The target is the transcription regulator PadR N-terminal domain-containing protein from Eubacteriales.

Target sequence: MENRRNHLLAPRSVFNTTELYRMYVLKELSLGKSIYGKQIFDAFSEHFEGYPFPVSYSTIYTTLHKLEAEGFIKSWWKDDSSSKNRSTRLYRITDEGIRYFKLKDRDTLDSLKKTKALIDKFIELLSL

Starting minibinder sequence: MTKEELQVIYDEYTEIMDDIQQDMDAIEAAGGAGEDQKEYYEELKAVYEEQEADRQRVLAKINA

All structures and binding outcomes here are computed predictions, and none has been measured.

## Trial 1: V47I+Q51L

In the binder's second helix, Val47 lies against the target's Tyr61, Thr62 and His65, and Gln51 also meets Tyr61. Changing them to isoleucine and leucine is predicted to boost binding, and the variant becomes the running best.

Both positions keep their partners, while the binder's Glu50 loses its salt bridge to target Arg89 and its proximity to the like-charged Glu68. The added hydrocarbon probably suits the aromatic ring of Tyr61, though neither mutation can be credited alone.

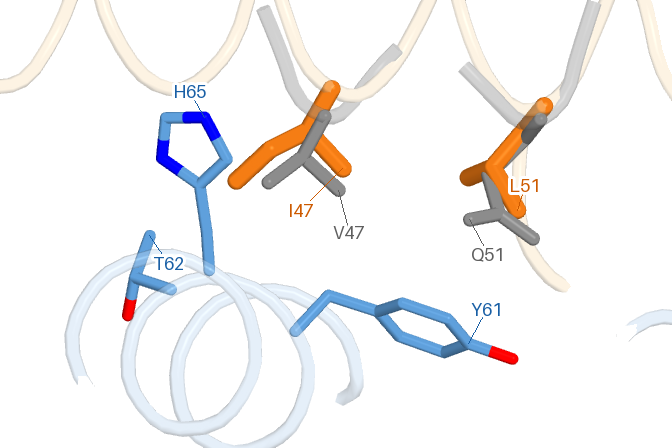
V47I+Q51L beside target Tyr61, Thr62 and His65, with old side chains gray, new ones orange and target residues blue. Throughout, dashed lines are the polar contacts of just the one model drawn; the text counts only contacts that most of the models share.

## Trial 2: I16M+D54Y

Ile16, in the binder's first helix, rests on the target's Tyr57 and Tyr61. Asp54, in the second, touches target Trp77 and forms a salt bridge with Arg89. With methionine and tyrosine in their places, predicted affinity decreases sharply, and no reliable binding arrangement emerges. Losing the charge pair may be responsible, as may exchanging a branched side chain for a more flexible one.

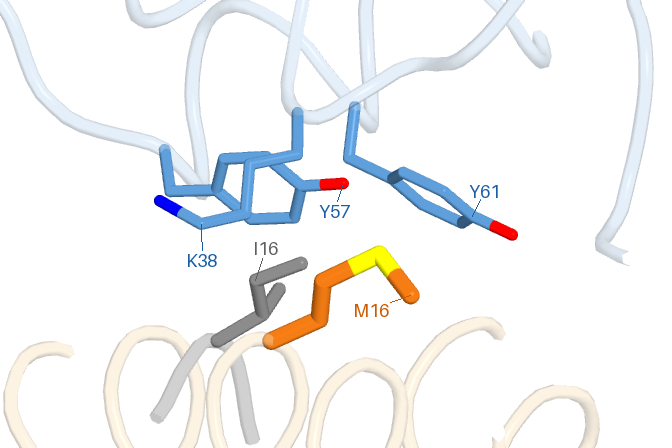
I16M beside target Lys38, Tyr57 and Tyr61.

## Trial 3: D19V+I47Q

The binder's Asp19 hydrogen-bonds to the backbone of target Tyr57, and Ile47 covers target Tyr61, Thr62 and His65. Replacing both is predicted to diminish binding greatly, leaving the binder's placement uncertain. Valine's side chain cannot make the hydrogen bond, and glutamine brings a polar amide to a packed site, so either could be at fault.

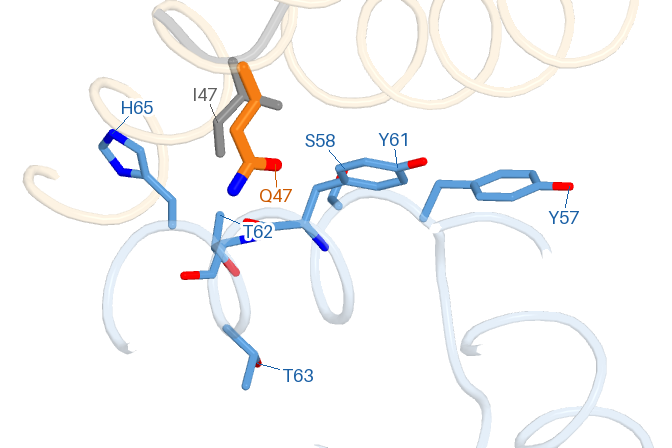
I47Q laid onto the earlier pose, near target Tyr61, Thr62 and His65.

## Trial 4: E5F+D23A+Y40Q

On the binder, Glu5 grazes target Ser83, Asp23 hydrogen-bonds to target Ser58, and Tyr40 leans on target Thr62. Predicted affinity decreases steeply when all three are mutated, and the complex is not modelled with confidence. Removing the hydrogen bond and the aromatic ring plausibly loosens the hold on this target helix.

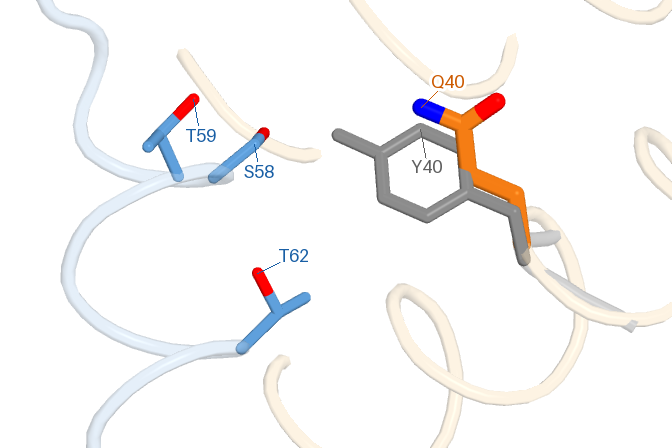
Y40Q superimposed on the earlier pose, with target Ser58, Thr59 and Thr62.

## Trial 5: E50S

The binder's Glu50, which now only brushes target His65, is shortened to serine. Predicted affinity increases, and E50S joins the running best.

Serine makes the same faint contact, while the binder's distant Met1 gains a backbone hydrogen bond to target Ser81 and packing against Ser81 and Ser87. Removing a negative charge in the vicinity of target Glu68 may help, but the local contacts do not explain the gain.

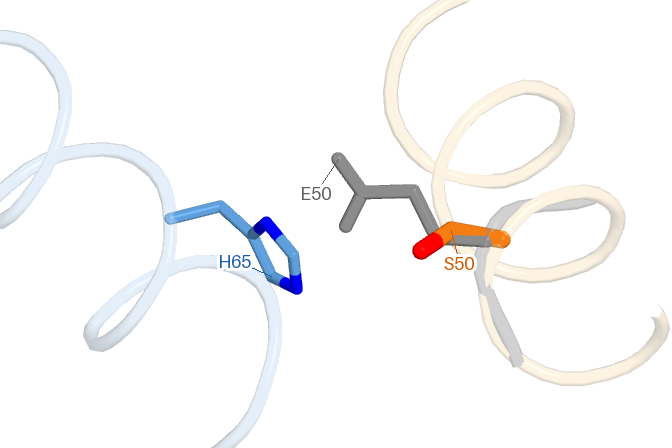
E50S beside target His65.

## Trial 6: S50R+R57K+K61L

Along the binder's second helix, Ser50 skims target His65 and Arg57 lies on target Trp77, near Arg89. Lys61 pairs with the target's Asp79 and touches its Ser87. Together, the mutations are predicted to diminish binding severely.

Arg50 forms a salt bridge with target Glu68 but approaches the positive Arg89, Lys57 stays on Trp77, and Leu61 finds no lasting partner. The changes at positions 57 and 61 probably outweigh the new charge pair.

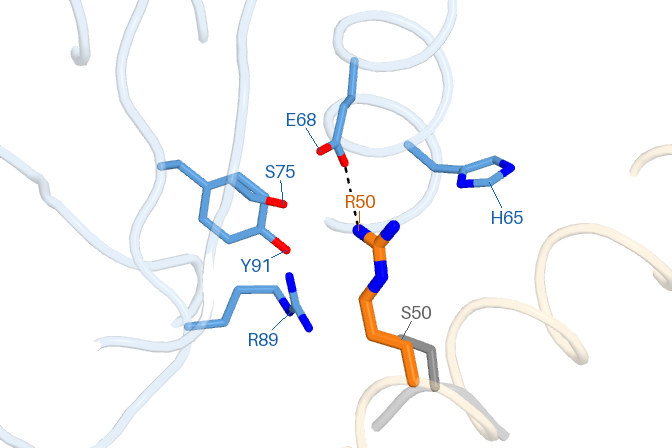
S50R among target His65, Glu68, Ser75, Arg89 and Tyr91.

## Trial 7: D23H+E43T+L51T

The binder's Asp23 hydrogen-bonds to target Ser58, Glu43 touches target Thr62 and pairs with Lys66, and Leu51 sits against target Tyr61. With these three replaced, predicted affinity decreases markedly.

His23 keeps the hydrogen bond, Thr43 exchanges the salt bridge for packing against target His65, and Thr51 loses steady contact. Uncovering Tyr61 is a likely cost, since threonine is shorter and more polar than leucine.

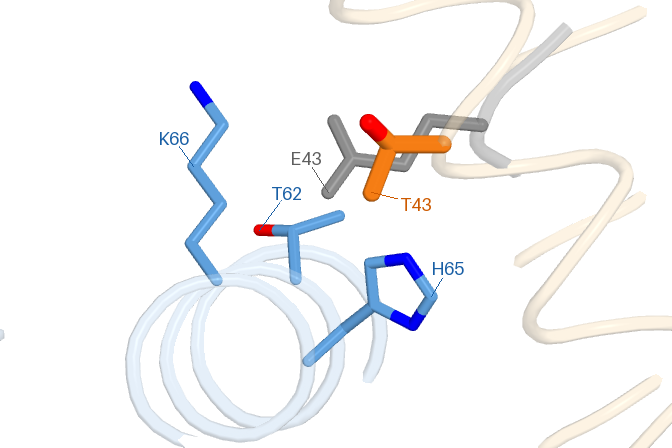
E43T with target Thr62, His65 and Lys66.

## Trial 8: Y40L+I47V+K61L

Leucine replaces the binder's Tyr40, which touches target Thr62, and Lys61, the partner of target Asp79. Ile47, over target Tyr61, Thr62 and His65, reverts to valine. This combination is predicted to diminish binding.

Val47 retains its neighbours, but Leu40 makes no stable contact and Leu61 meets Asp79 without a complementary charge. Reduced packing and the missing salt bridge may both contribute.

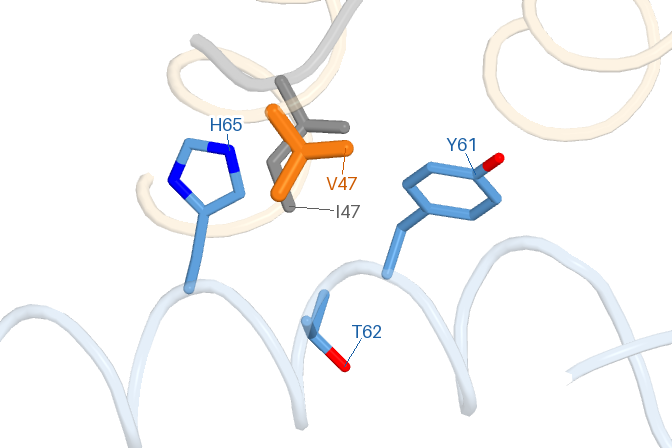
I47V against target Tyr61, Thr62 and His65.

## Trial 9: R57K

The binder's Arg57, lying on target Trp77 close to Arg89, becomes lysine. Predicted affinity decreases greatly, and the binder cannot be placed reliably.

Because the charge is preserved, the likely loss is arginine's flat guanidinium group, which can stack on a tryptophan ring. This mutation may also account for much of the result in trial 6.

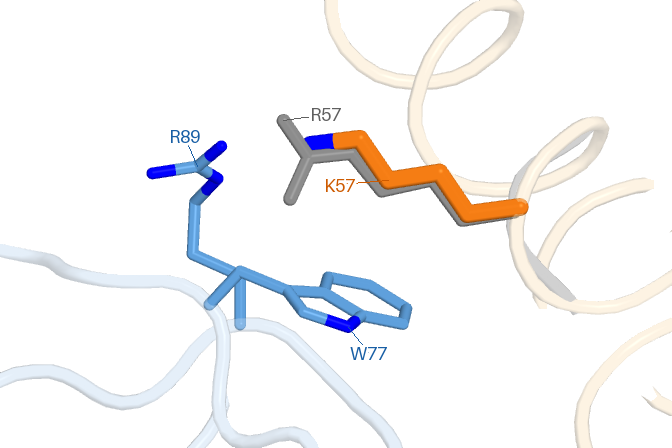
R57K laid onto the earlier pose, beside target Trp77 and Arg89.

## Trial 10: Y13W

Tyr13, in the binder's first helix, hydrogen-bonds to target Thr88. Tryptophan here is predicted to diminish binding drastically, with no dependable model of the complex. It lacks the tyrosine hydroxyl, and its larger ring system may not fit beside this target loop.

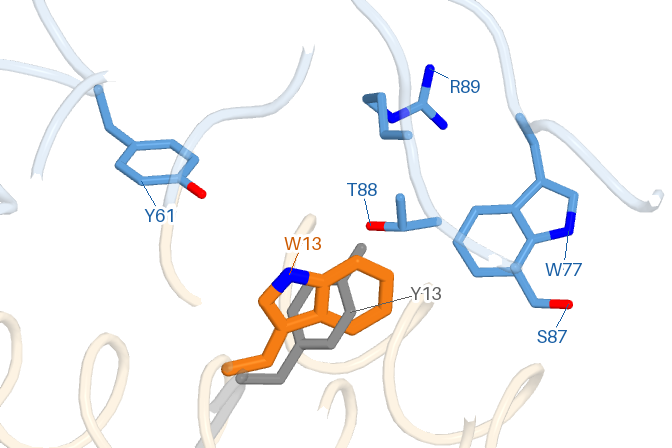
Y13W overlaid on the earlier pose, near target Tyr61, Trp77, Thr88 and Arg89.

## Trial 11: I9Y+D54V

The binder's Ile9 lies along target Arg86, while Asp54 engages target Trp77 and Arg89. Substituting tyrosine and valine brings a large decrease in predicted affinity and an uncertain pose. As in trial 2, removing the acidic partner of Arg89 is a plausible cause, although the bulk of Tyr9 could also interfere.

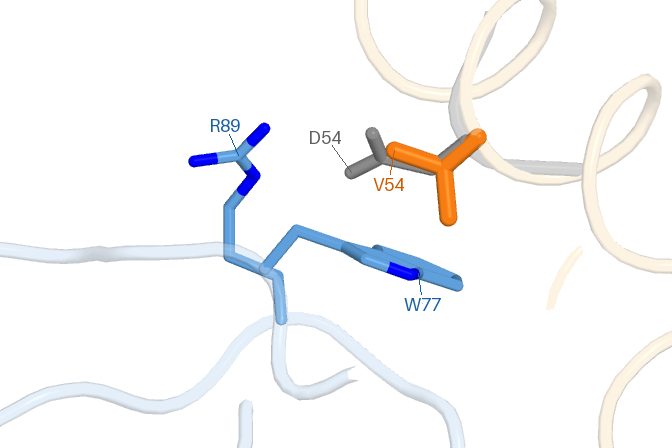
D54V placed on the earlier pose, with target Trp77 and Arg89.

## Trial 12: K61F

Near the binder's C-terminus, Lys61 forms a salt bridge with target Asp79 and touches Ser87. Phenylalanine in its place is predicted to diminish binding.

The ring still reaches Asp79 but cannot pair with its charge, and the binder's Met1 loses its hold on the same loop. A positive side chain appears to suit this acidic spot better than a hydrophobic one.

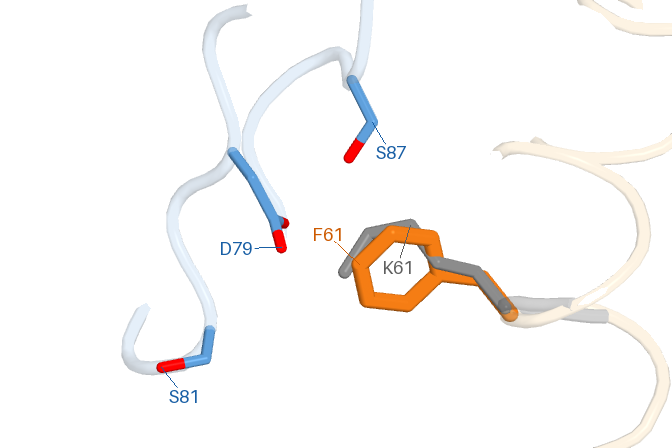
K61F near target Asp79, Ser81 and Ser87.

## Trial 13: D54K+R57E+V58I

The binder's Asp54, Arg57 and Val58 all touch target Trp77, with Asp54 also paired to Arg89. When both charges are reversed and the valine is enlarged, predicted affinity decreases sharply. No trustworthy pose results, but Lys54 would probably repel Arg89, and Glu57 offers the tryptophan no guanidinium group.

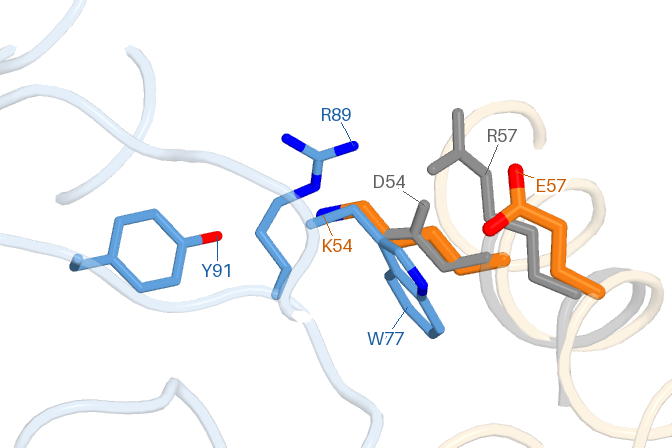
D54K+R57E laid onto the earlier pose, beside target Trp77, Arg89 and Tyr91.

## Trial 14: V58N

The binder's Val58, set against target Trp77, becomes asparagine. This single mutation is predicted to diminish binding greatly.

Asn58 only grazes the target's Trp77 and Ser87, and the binder's Met1 again loses loop contacts. A polar amide seems a poor substitute for valine's methyl groups against the indole ring.

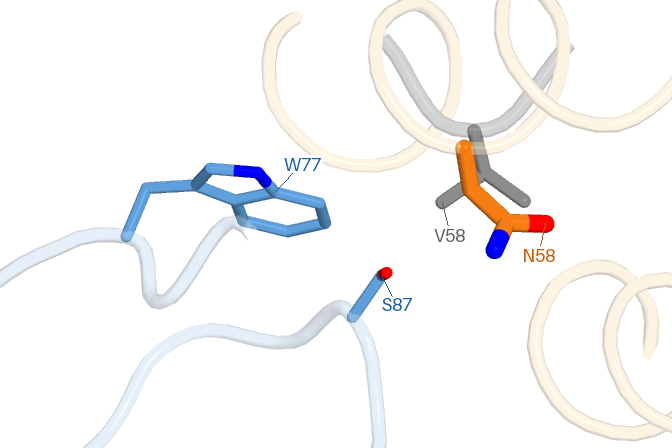
V58N beside target Trp77 and Ser87.

## Trial 15: D54W+R57W

Tryptophans replace the binder's Asp54, paired with target Arg89, and Arg57, which joins it against target Trp77. Predicted affinity decreases steeply, and the binding geometry is unresolved. The large rings probably crowd the site while removing the salt bridge and the arginine contact.

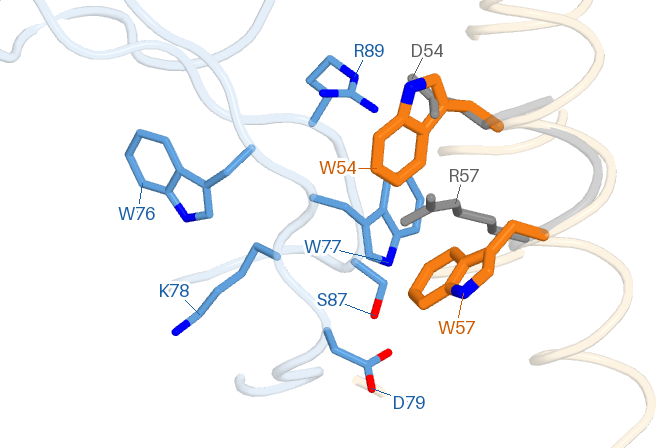
D54W+R57W superimposed on the earlier pose, around target Trp77, Asp79 and Arg89.

## Trial 16: M1Q+E43T+S50R

The binder's Met1 shares a backbone hydrogen bond with target Ser81 and touches Arg86 and Ser87. Glu43 meets target Thr62 and pairs with Lys66, while Ser50 brushes target His65. Mutating the three is predicted to boost binding, giving a new running best.

Gln1 leaves Ser81, stays against Arg86 and hydrogen-bonds to the backbone and side chain of Ser87. Thr43 rests on Thr62 and His65. Arg50 pairs with target Glu68 and hydrogen-bonds to Ser75, despite lying close to Arg89. These polar contacts may explain the gain, although no mutation is isolated. The result also suggests that the losses in trials 6 and 7 came from the mutations accompanying S50R and E43T.

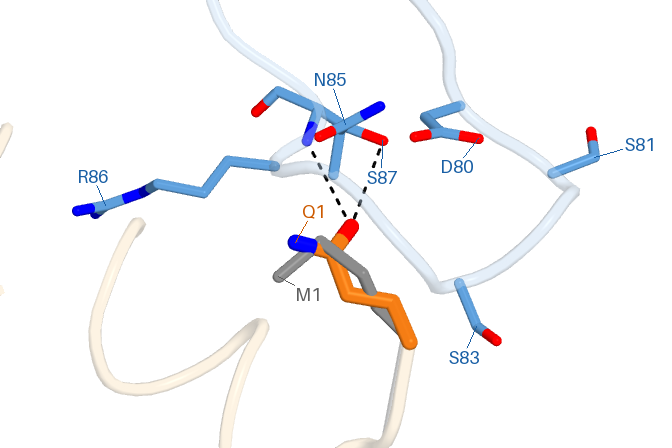
M1Q beside target Ser81, Arg86 and Ser87.

## The resulting design

The best design overall comes from trial 16 and carries M1Q+E43T+V47I+E50R+Q51L relative to the start. Its predicted binding is far better than the starting design's, and its interface is modelled with confidence.

Final sequence: QTKEELQVIYDEYTEIMDDIQQDMDAIEAAGGAGEDQKEYYETLKAIYERLEADRQRVLAKINA

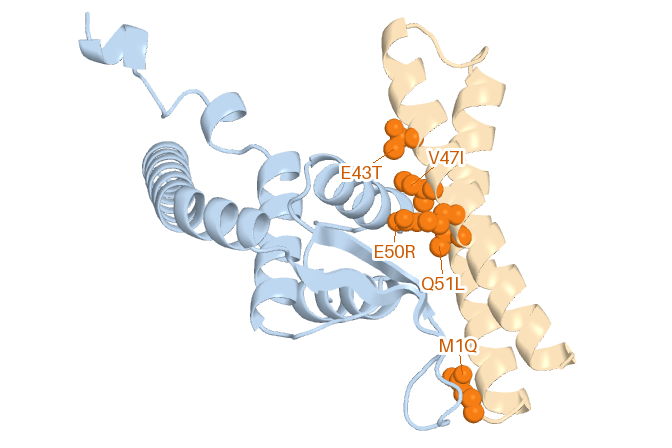
The final complex, with the target pale blue, the binder pale orange and side chains that differ from the start as orange spheres.

## What the target wants from a binder

The predictions favor close packing around the target's Tyr61 and Trp77. Tyr61 is best served by branched hydrophobic side chains, here the binder's Ile16, Ile47 and Leu51. At Trp77, single mutations support arginine at binder position 57 and valine at 58.

Around these patches, the predictions favor matched polar partners: binder Tyr13 for target Thr88, and binder Lys61 for target Asp79. Combined mutations give less direct support to binder Asp54 for Arg89, Arg50 for Glu68, Gln1 for Ser87, and Asp19 and Asp23 for the target's Tyr57 and Ser58.

On the binder, the predictions argue against polar residues at 47, 51 and 58, hydrophobic residues at 61, and loss of the acid at 54. Even conservative exchanges call for care, since R57K and Y13W are each predicted to diminish binding greatly.